The target is Activator of Hsp90 ATPase homologue 1/2-like C-terminal domain-containing protein from Planctobacterium marinum.

Target sequence: MLHFALEGTFNDNVDNLFSAWHEPKKLINWFNLNDLVIGQIMSDFRVGGKFRFHLYDVAGESHILMGEYMDIQPNTRLQFSWQWVGEPHLSEVEVLFDDVDARTTNIQLIHSGFDDEEDKVLHHQAWLGCLDRLVLASR

Starting nanobody, numbered sequentially: QVQLVESGGGLVQVGGSLRLSCVVSGSISSSYLYGWYRQAPGKRREMVADITSGGRTKYAGSVKGRFTISRDNAKKTSYLQMNNVKPEDTGVYYCRLKGYPSYWGQGTQVTVSS

Predicted complex (target, then binder):
Amino acid sequence: MLHFALEGTFNDNVDNLFSAWHEPKKLINWFNLNDLVIGQIMSDFRVGGKFRFHLYDVAGESHILMGEYMDIQPNTRLQFSWQWVGEPHLSEVEVLFDDVDARTTNIQLIHSGFDDEEDKVLHHQAWLGCLDRLVLASR
Amino acid sequence: QVQLVESGGGLVQVGGSLRLSCVVSGSISSSYLYGWYRQAPGKRREMVADITSGGRTKYAGSVKGRFTISRDNAKKTSYLQMNNVKPEDTGVYYCRLKGYPSYWGQGTQVTVSS
């Protein structure tokens, strides 16, 4: 099973960044994947809770990302499953938050469980663009 | 709206050949890859072959040397040439446009009989 890891430094405190990963009103501002724009967010933010994110392509067609929260450690760690509706593949995302100081948080993201290299590369590129948007939103 | 339609499935005898086609309609990125996947009864869907926009190919070990993937960019079509088929090749074959987002066809049945 293949994986990748990403790291970033964000100009915001850990509380704000952690909440940006689960509060719908914050998610809507940064969680786009390549050309897919997030629109509808349904989420039960608790361990064992499920989420369904509707992302829309340039033609306006809906693509649904679904998952389950597997671990929630406030301001420290999120772990959730990742599956596009209609696709057989299930993967996992782990997000680690490092509280550097009141204005700086480091985030490490690990996406694992890929069964081929091209899928890994596509998700890697999608996350890079997505996290760049989080950087801009956290100023 | 992007749609993928597979064709060419059916009954084929052990050792025989079959050619699958996948025709794409709608607007798609020029950087997409074609993939062929299959799902045998009671098994997970598995990758069979893929081909990049530049023509580089990759195959599952179980089909290497027997199957050939190709693409015709002008016709927005991918082909899977299946030669020397075996009983374990039986299953539903799916075409996939590998990109972000990814798109899947409905599948075409291939049944290998003795």
């Amino acid at each position: 099973m293949l994986h990748f890891a990403l790291e970033g430094t964000f100009n915001d405190n850990v509380d704000n960044l952690f909440s940006a990963w689960h509060e719908p009103k914050k998610l809507i501002n940064w969680f786009n994947l390549n050309d897919l724009v997030i629109g509808q967010i349904m989420s039960d933010f608790r361990v064992g809770g499920k989420f369904r994110f509707h992302l829309y392509d340039v033609a306006g067609e809906s693509h649904i990302l679904m998952g389950e929260y597997m671990d929630i450690q406030p301001n420290t760690r999120l772990q959730f499953s990742w599956q596009w509706v209609g696709e057989p593949h299930l993967s996992e995302v782990e997000v680690l938050f490092d509280d550097v100081d009141a204005r700086t948080t480091n985030i490490q993201l690990i996406h694992s469980g890929f069964d081929d290299e091209e899928d890994k590369v596509l998700h890697h590129q999608a996350w890079l663009g997505c996290l760049d948007r989080l950087v801009l939103a956290s100023r | 709206q992007v749609q993928l339609v597979e064709s060419g499935g059916g009954l084929v005898q052990v050792g025989g050949s079959l050619r699958l086609s996948c025709v794409v309609s709608g607007s798609i990125s020029s950087s997409y890859l074609y993939g062929w996947y299959r799902q045998a009864p009671g098994k997970r869907r598995e990758m069979v072959a893929d081909i990049t926009s530049g023509g580089r190919t990759k195959y599952a070990g179980s089909v290497k040397g027997r199957f050939t993937i190709s693409r015709d960019n002008a016709k927005k079509t991918s082909y899977l040439q299946m030669n020397n088929v075996k009983p374990e090749d039986t299953g539903v074959y799916y075409c996939r446009l590998k990109g972000y987002p990814s798109y899947w066809g409905q599948g075409t049945q291939v049944t290998v009989s003795s």

All structures and changes in binding here are computed, not measured.

Problem: In the starting binder, the first baseline, K58 pairs with target E118, Y100 sits among target L36, W84 and L122, P101 touches target L36 and H63, and Y103 hydrogen-bonds to target D57. Would the K58G, Y100P, P101N, Y103N variant bind better or worse?

Solution: Worse, by prediction, with no reliable pose. Losing a salt bridge and aromatic rings may explain it.

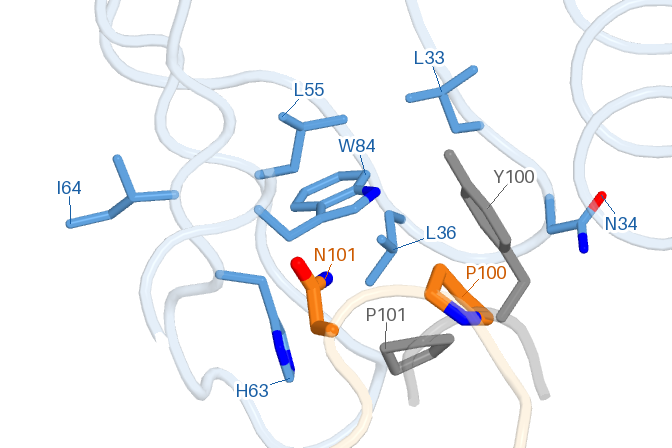
Y100P and P101N near target L36, H63 and W84, with old side chains gray, new ones orange and target residues blue. In every panel, a dashed line is a polar contact in that particular model; the description keeps to bonds found in a majority of the models.

Problem: Binder P101, in CDR3, rests against target L36 and H63. Is P101F a downgrade?

Solution: No, a large predicted upgrade, and the new baseline. F101 keeps those neighbors and reaches target W84, probably filling a hydrophobic space better than proline. The pose shifts: binder S30 and Y32 gain contacts, while K98 loses its salt bridge to target D116 and Y100 its hydrogen bond to target W84.

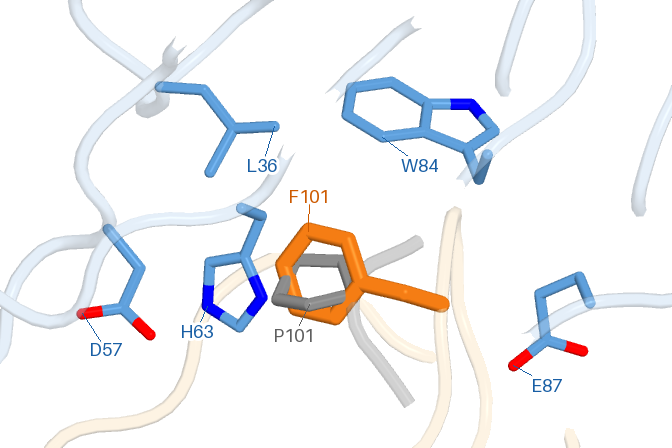
P101F near target L36, H63 and W84.

Problem: Binder Y32 lies against target E118, D119 and L122, S53 grazes target E118, and F101 meets target L36, H63 and W84. How is binding affected by Y32R, S53L and F101L?

Solution: Very negatively, the prediction says, and no trustworthy pose emerges. Lost aromatic packing is a plausible cause.

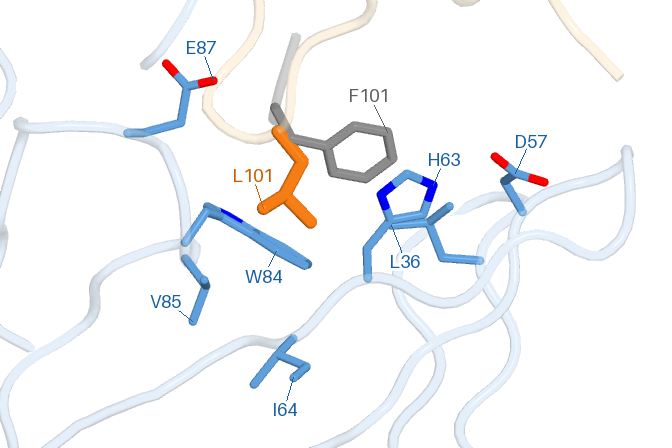
F101L, overlaid on the baseline pose, near target L36, H63 and W84.

Problem: Binder S29 skims the target around D35, Y100 hydrogen-bonds to target N34, and both Y100 and F101 contact target L36 and W84. Would S29N, Y100H and F101L help or hurt?

Solution: They are predicted to hurt badly, leaving the pose uncertain. Smaller side chains, one more polar, probably cover this hydrophobic patch poorly.

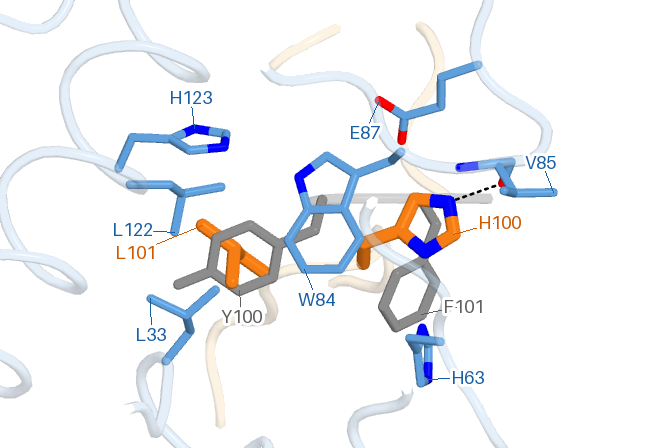
Y100H and F101L near target H63, W84 and L122.

Problem: Binder Y32 touches target E118, D119 and L122, R96 forms a salt bridge with target E87, and Y103 bonds to target D57. Can the Y32K, R96H, Y103S variant out-bind the baseline?

Solution: No, it is predicted to fall far short, with no dependable pose. Mostly neutral histidine and short serine may forfeit the polar links, while lysine lacks tyrosine's flat packing face.

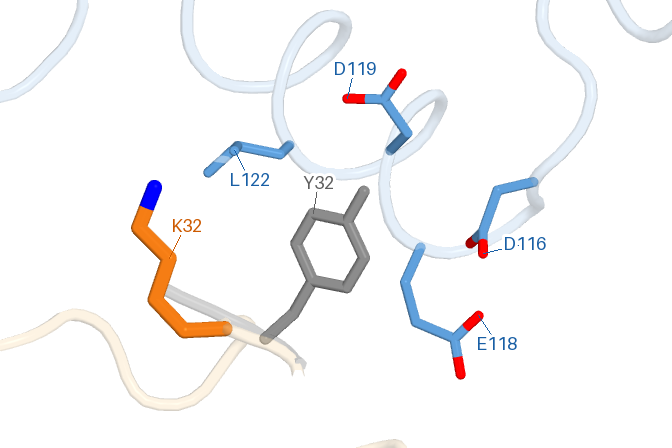
Y32K, overlaid on the baseline pose, near target E118, D119 and L122.

Problem: Binder S31, in CDR1, has no consistent target contact. Would S31I bind better or worse than the baseline?

Solution: Worse, as modelled. I31 also finds no steady partner. Binder Y32 and F101 gain contacts, but S30 loses its backbone bond to target D35, and R56 its salt bridge to target D116. The cost seems indirect.

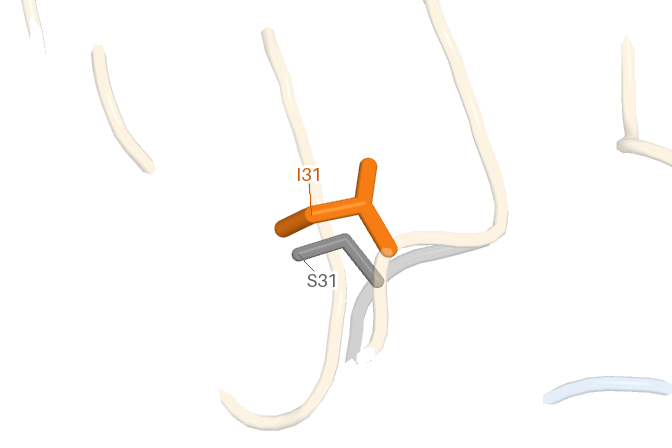
S31I, with no target residue near enough to draw.

Problem: Binder F101 nestles against target L36, H63 and W84. Should F101V count as a downgrade?

Solution: Yes, a large predicted one, without a reliable pose. Hydrophobicity alone seems insufficient: valine, like proline, probably lacks the ring's reach.

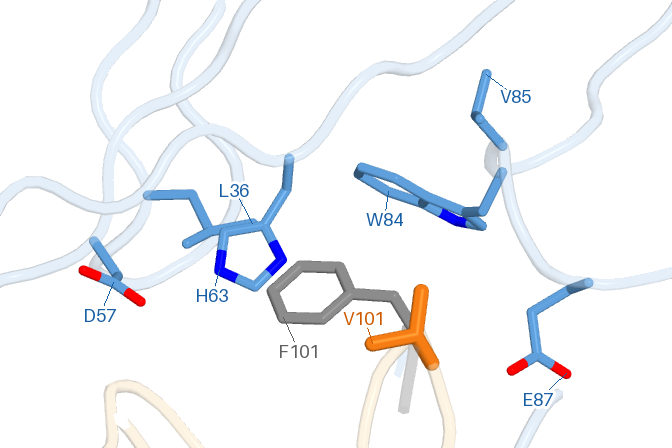
F101V near target L36, H63 and W84.

Problem: Binder Y100 and F101 cover target L36 and W84, while S102 and Y103 hydrogen-bond to target E87 and D57, respectively. How do Y100L, F101L, S102G and Y103L affect binding?

Solution: Very negatively in the computation, which settles on no pose. Leucines may fit poorly where rings sit, and glycine may loosen the loop.

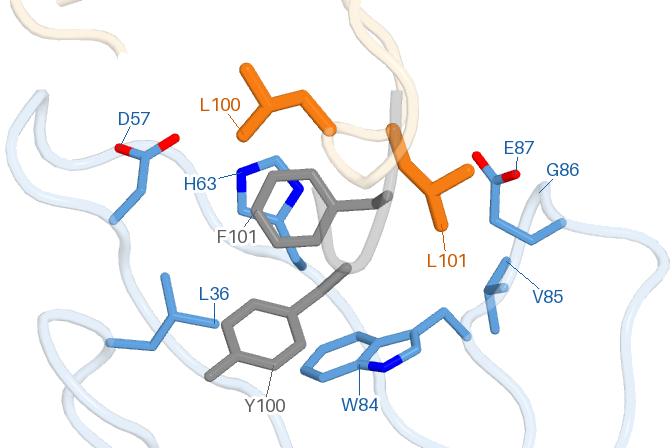
Y100L and F101L, overlaid on the baseline pose, near target L36, H63 and W84.

Problem: Binder R56 pairs with target D116 and E118, G99 brushes target D119 and L122, F101 contacts target W84, and S102 bonds to target E87. Would R56Y, G99R, F101L and S102P help or hurt?

Solution: Hurt, severely, by prediction, and the pose is unresolved. Among several possible causes, proline lacks both the backbone NH and the hydroxyl that serine can offer a carboxylate.

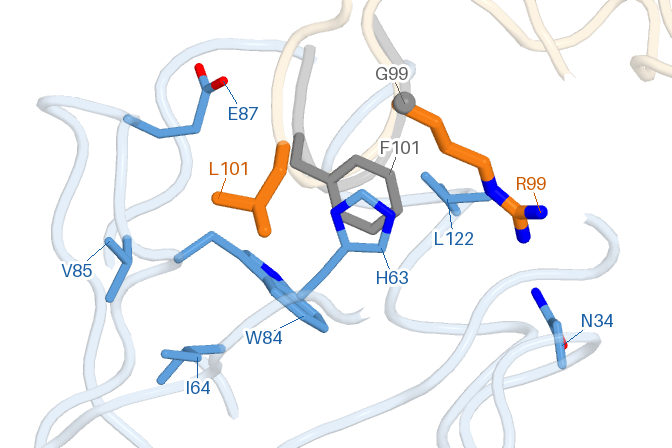
F101L and G99R, overlaid on the baseline pose, near target N34, W84 and L122.

Problem: Binder G54 grazes target E118, G99 lightly meets target D119 and L122, and F101 leans on target L36, H63 and W84. Can the G54S, G99R, F101G variant beat the baseline?

Solution: No, its computed binding is far weaker, with no credible pose. Removing the ring at 101 is a likely contributor, given the valine result.

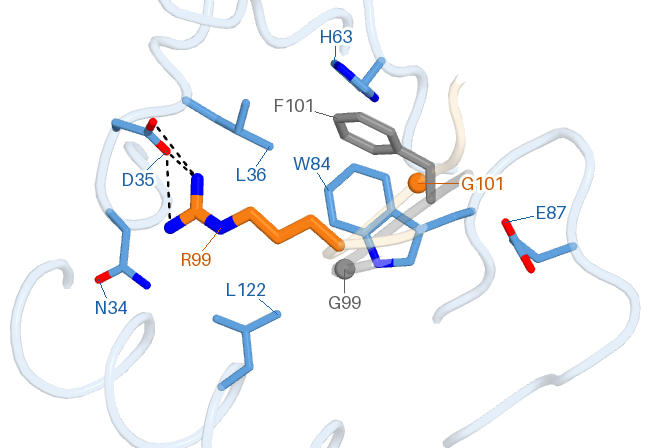
F101G and G99R near target N34, L36 and W84.

Problem: Binder Y32 rests on target E118, D119 and L122. Would Y32E bind better or worse?

Solution: Far worse, as predicted, with no settled placement. Glutamate removes the ring and brings negative charge to an acidic surface, which probably repels it.

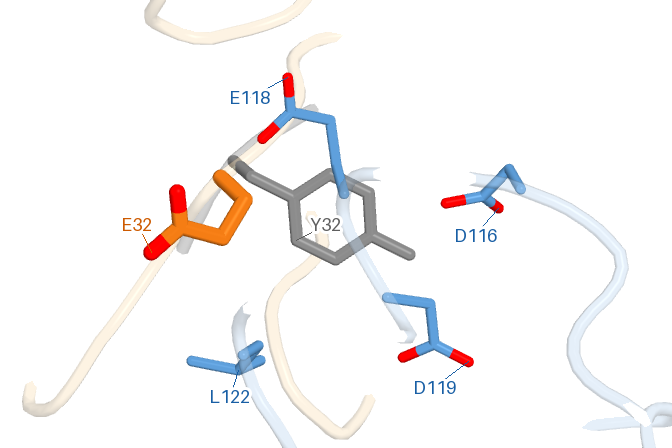
Y32E near target D116, E118, D119 and L122.

Problem: The backbone of binder S30 bonds to target D35, Y100 sits among target L36, W84 and L122, and Y103 bonds to target D57. Is the S30R, Y100S, Y103G variant a downgrade?

Solution: Yes, a steep predicted downgrade, and its pose is unclear. Stripping away both tyrosine rings probably leaves too little packing surface.

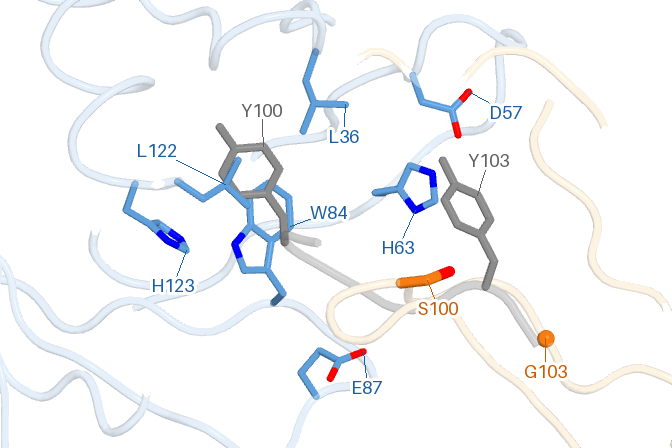
Y100S and Y103G, overlaid on the baseline pose, near target D57, W84 and L122.

Problem: Binder L33 makes no lasting target contact in the baseline. How is binding affected by L33T?

Solution: Very negatively, by prediction, with no reliable pose. The contacts do not explain why.

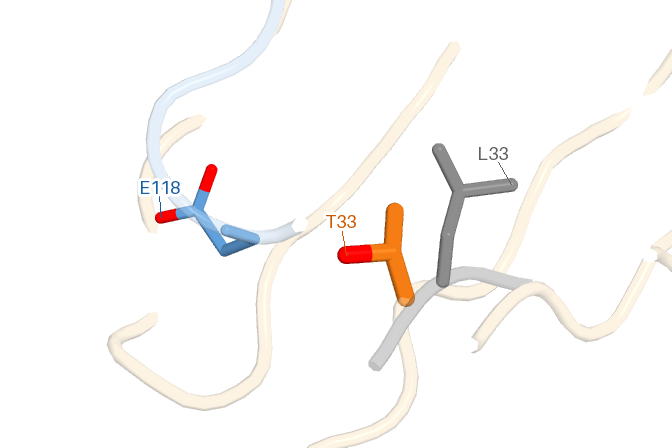
Binder L33T near target E118.

Problem: Binder S31 has no steady partner, G99 skims target D119 and L122, and Y100 bonds to target N34 from the hydrophobic patch. Would S31I, G99Y and Y100F help or hurt?

Solution: They are predicted to help, and all enter the baseline. Y99 hydrogen-bonds to target N34 and D35 and touches L36 and L122. F100 stays in the patch and reaches target L33, while I31 remains unengaged. Binder S30, Y32 and T52 lose contacts. The added ring at 99 may outweigh those losses, though no variant isolates it.

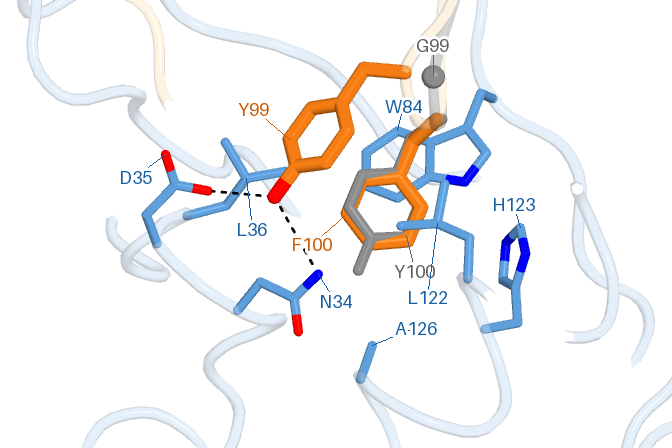
Y100F and G99Y near target N34, D35, W84 and L122.

Problem: Binder S30, L33, Y34 and G54 now all lack steady target contacts. Can the S30D, L33T, Y34M, G54Y variant out-bind the baseline?

Solution: Yes, it is predicted to, and it becomes the baseline. T33 hydrogen-bonds to target E118 and Y54 lies against it, while D30 and M34 find no partners. Binder I31 now meets target E118, V121 and L122, although R56 loses its bridge to target E118 and Y99 its contact with target L36. Better coverage of the helix may explain the gain. L33T alone is unfavorable on the earlier baseline, so its effect may depend on its neighbors.

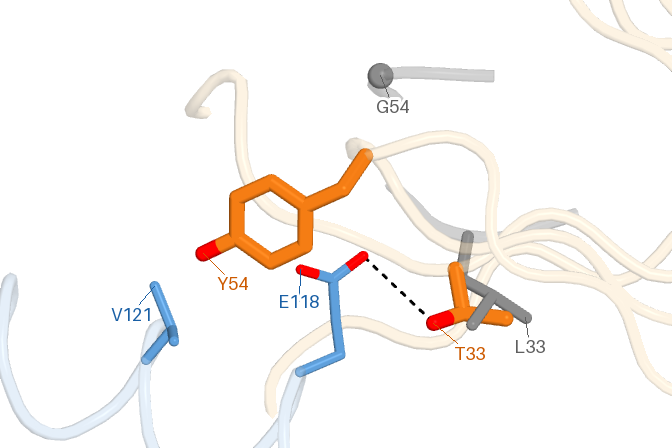
G54Y and L33T near target E118 and V121.

Problem: Binder F100 is surrounded by target L33, N34, L36, W84, L122, H123 and A126. Would F100L bind better or worse?

Solution: Far worse, as modelled. L100 gains a backbone bond to target W84 but loses target L33, N34 and L36, and binder I31 and Y99 also shed contacts. Leucine seems too small to span from helix to loop.

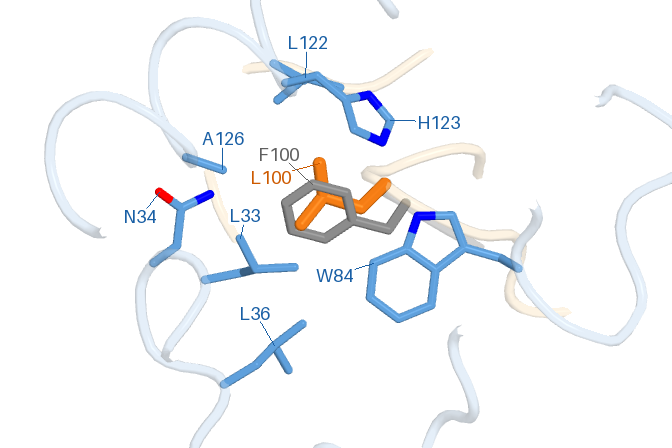
F100L near target L33, L36, W84 and H123.

Problem: Binder Y54, in CDR2, lies against target E118. Is Y54F a downgrade?

Solution: No, essentially a lateral move in predicted binding, so the baseline keeps Y54. F54 touches target E117 and E118, suggesting that the hydroxyl matters little.

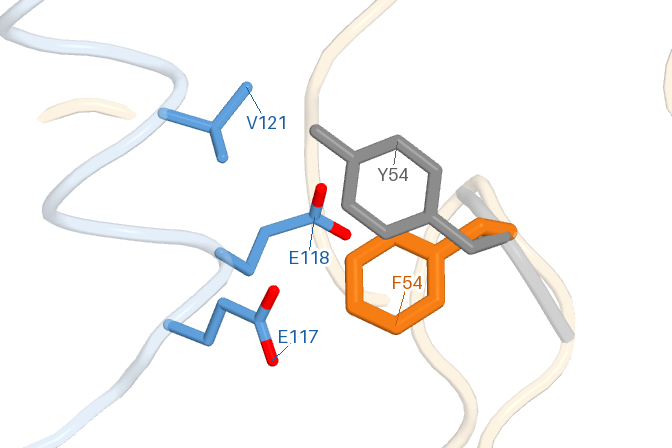
Y54F near target E117, E118 and V121.

Problem: Binder S27 grazes target D35 and V58, S29 brushes target N34, L122 and Q125, and F100 fills the space beside target W84. How do S27N, S29I and F100Q affect binding?

Solution: Very negatively, by prediction, leaving no convincing pose. Polar glutamine probably suits this hydrophobic site poorly, though the other edits may contribute.

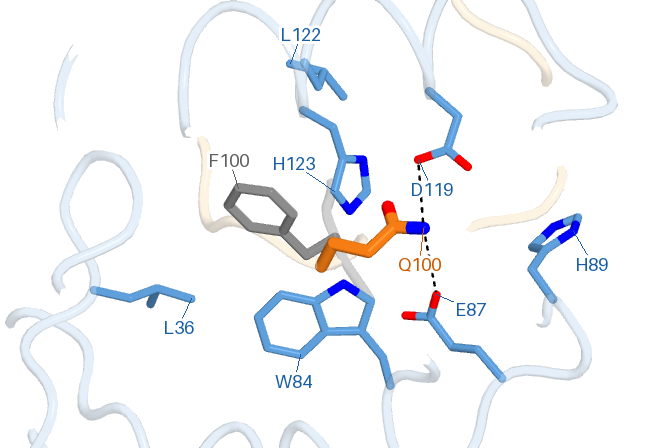
F100Q near target L36, W84, L122 and H123.

The best design overall carries S30D, S31I, L33T, Y34M, G54Y, G99Y, Y100F and P101F. It is predicted to bind far better than the start, with a confidently modelled interface.

Final sequence: QVQLVESGGGLVQVGGSLRLSCVVSGSISDIYTMGWYRQAPGKRREMVADITSYGRTKYAGSVKGRFTISRDNAKKTSYLQMNNVKPEDTGVYYCRLKYFFSYWGQGTQVTVSS

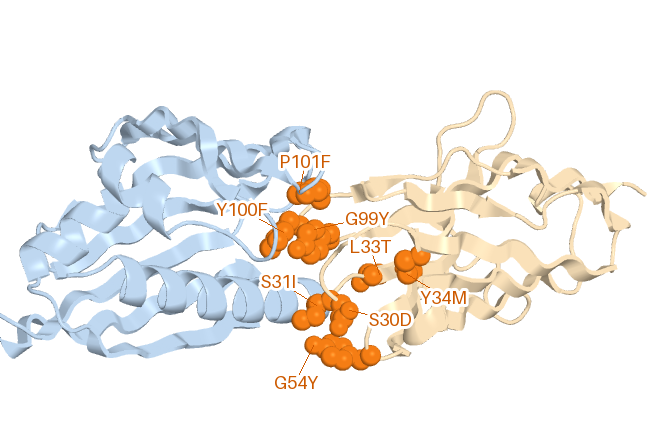
The final complex, with the target pale blue, the binder pale orange and side chains that differ from the start as orange spheres.

The predictions favor an aromatic CDR3 tip. Binder F101 covers target L36, H63 and W84, while phenylalanine or tyrosine at 100 spans from the target's L36 loop to its L122 helix. Binder Y99 adds hydrogen bonds to target N34 and D35.

Around that core, they favor partners for the target's acidic residues: binder R96 and S102 for E87, K98 for D119, and hydroxyl-bearing T33 and S53 for E118. Binder I31 and either tyrosine or phenylalanine at 54 pack along the helix, although I31 and T33 appear in improved variants only alongside other edits.

They disfavor smaller aliphatic side chains at binder 100 and 101, and negative charge at 32. Polar, less bulky replacements at 100 also look unfavorable, though that evidence comes only from combined edits.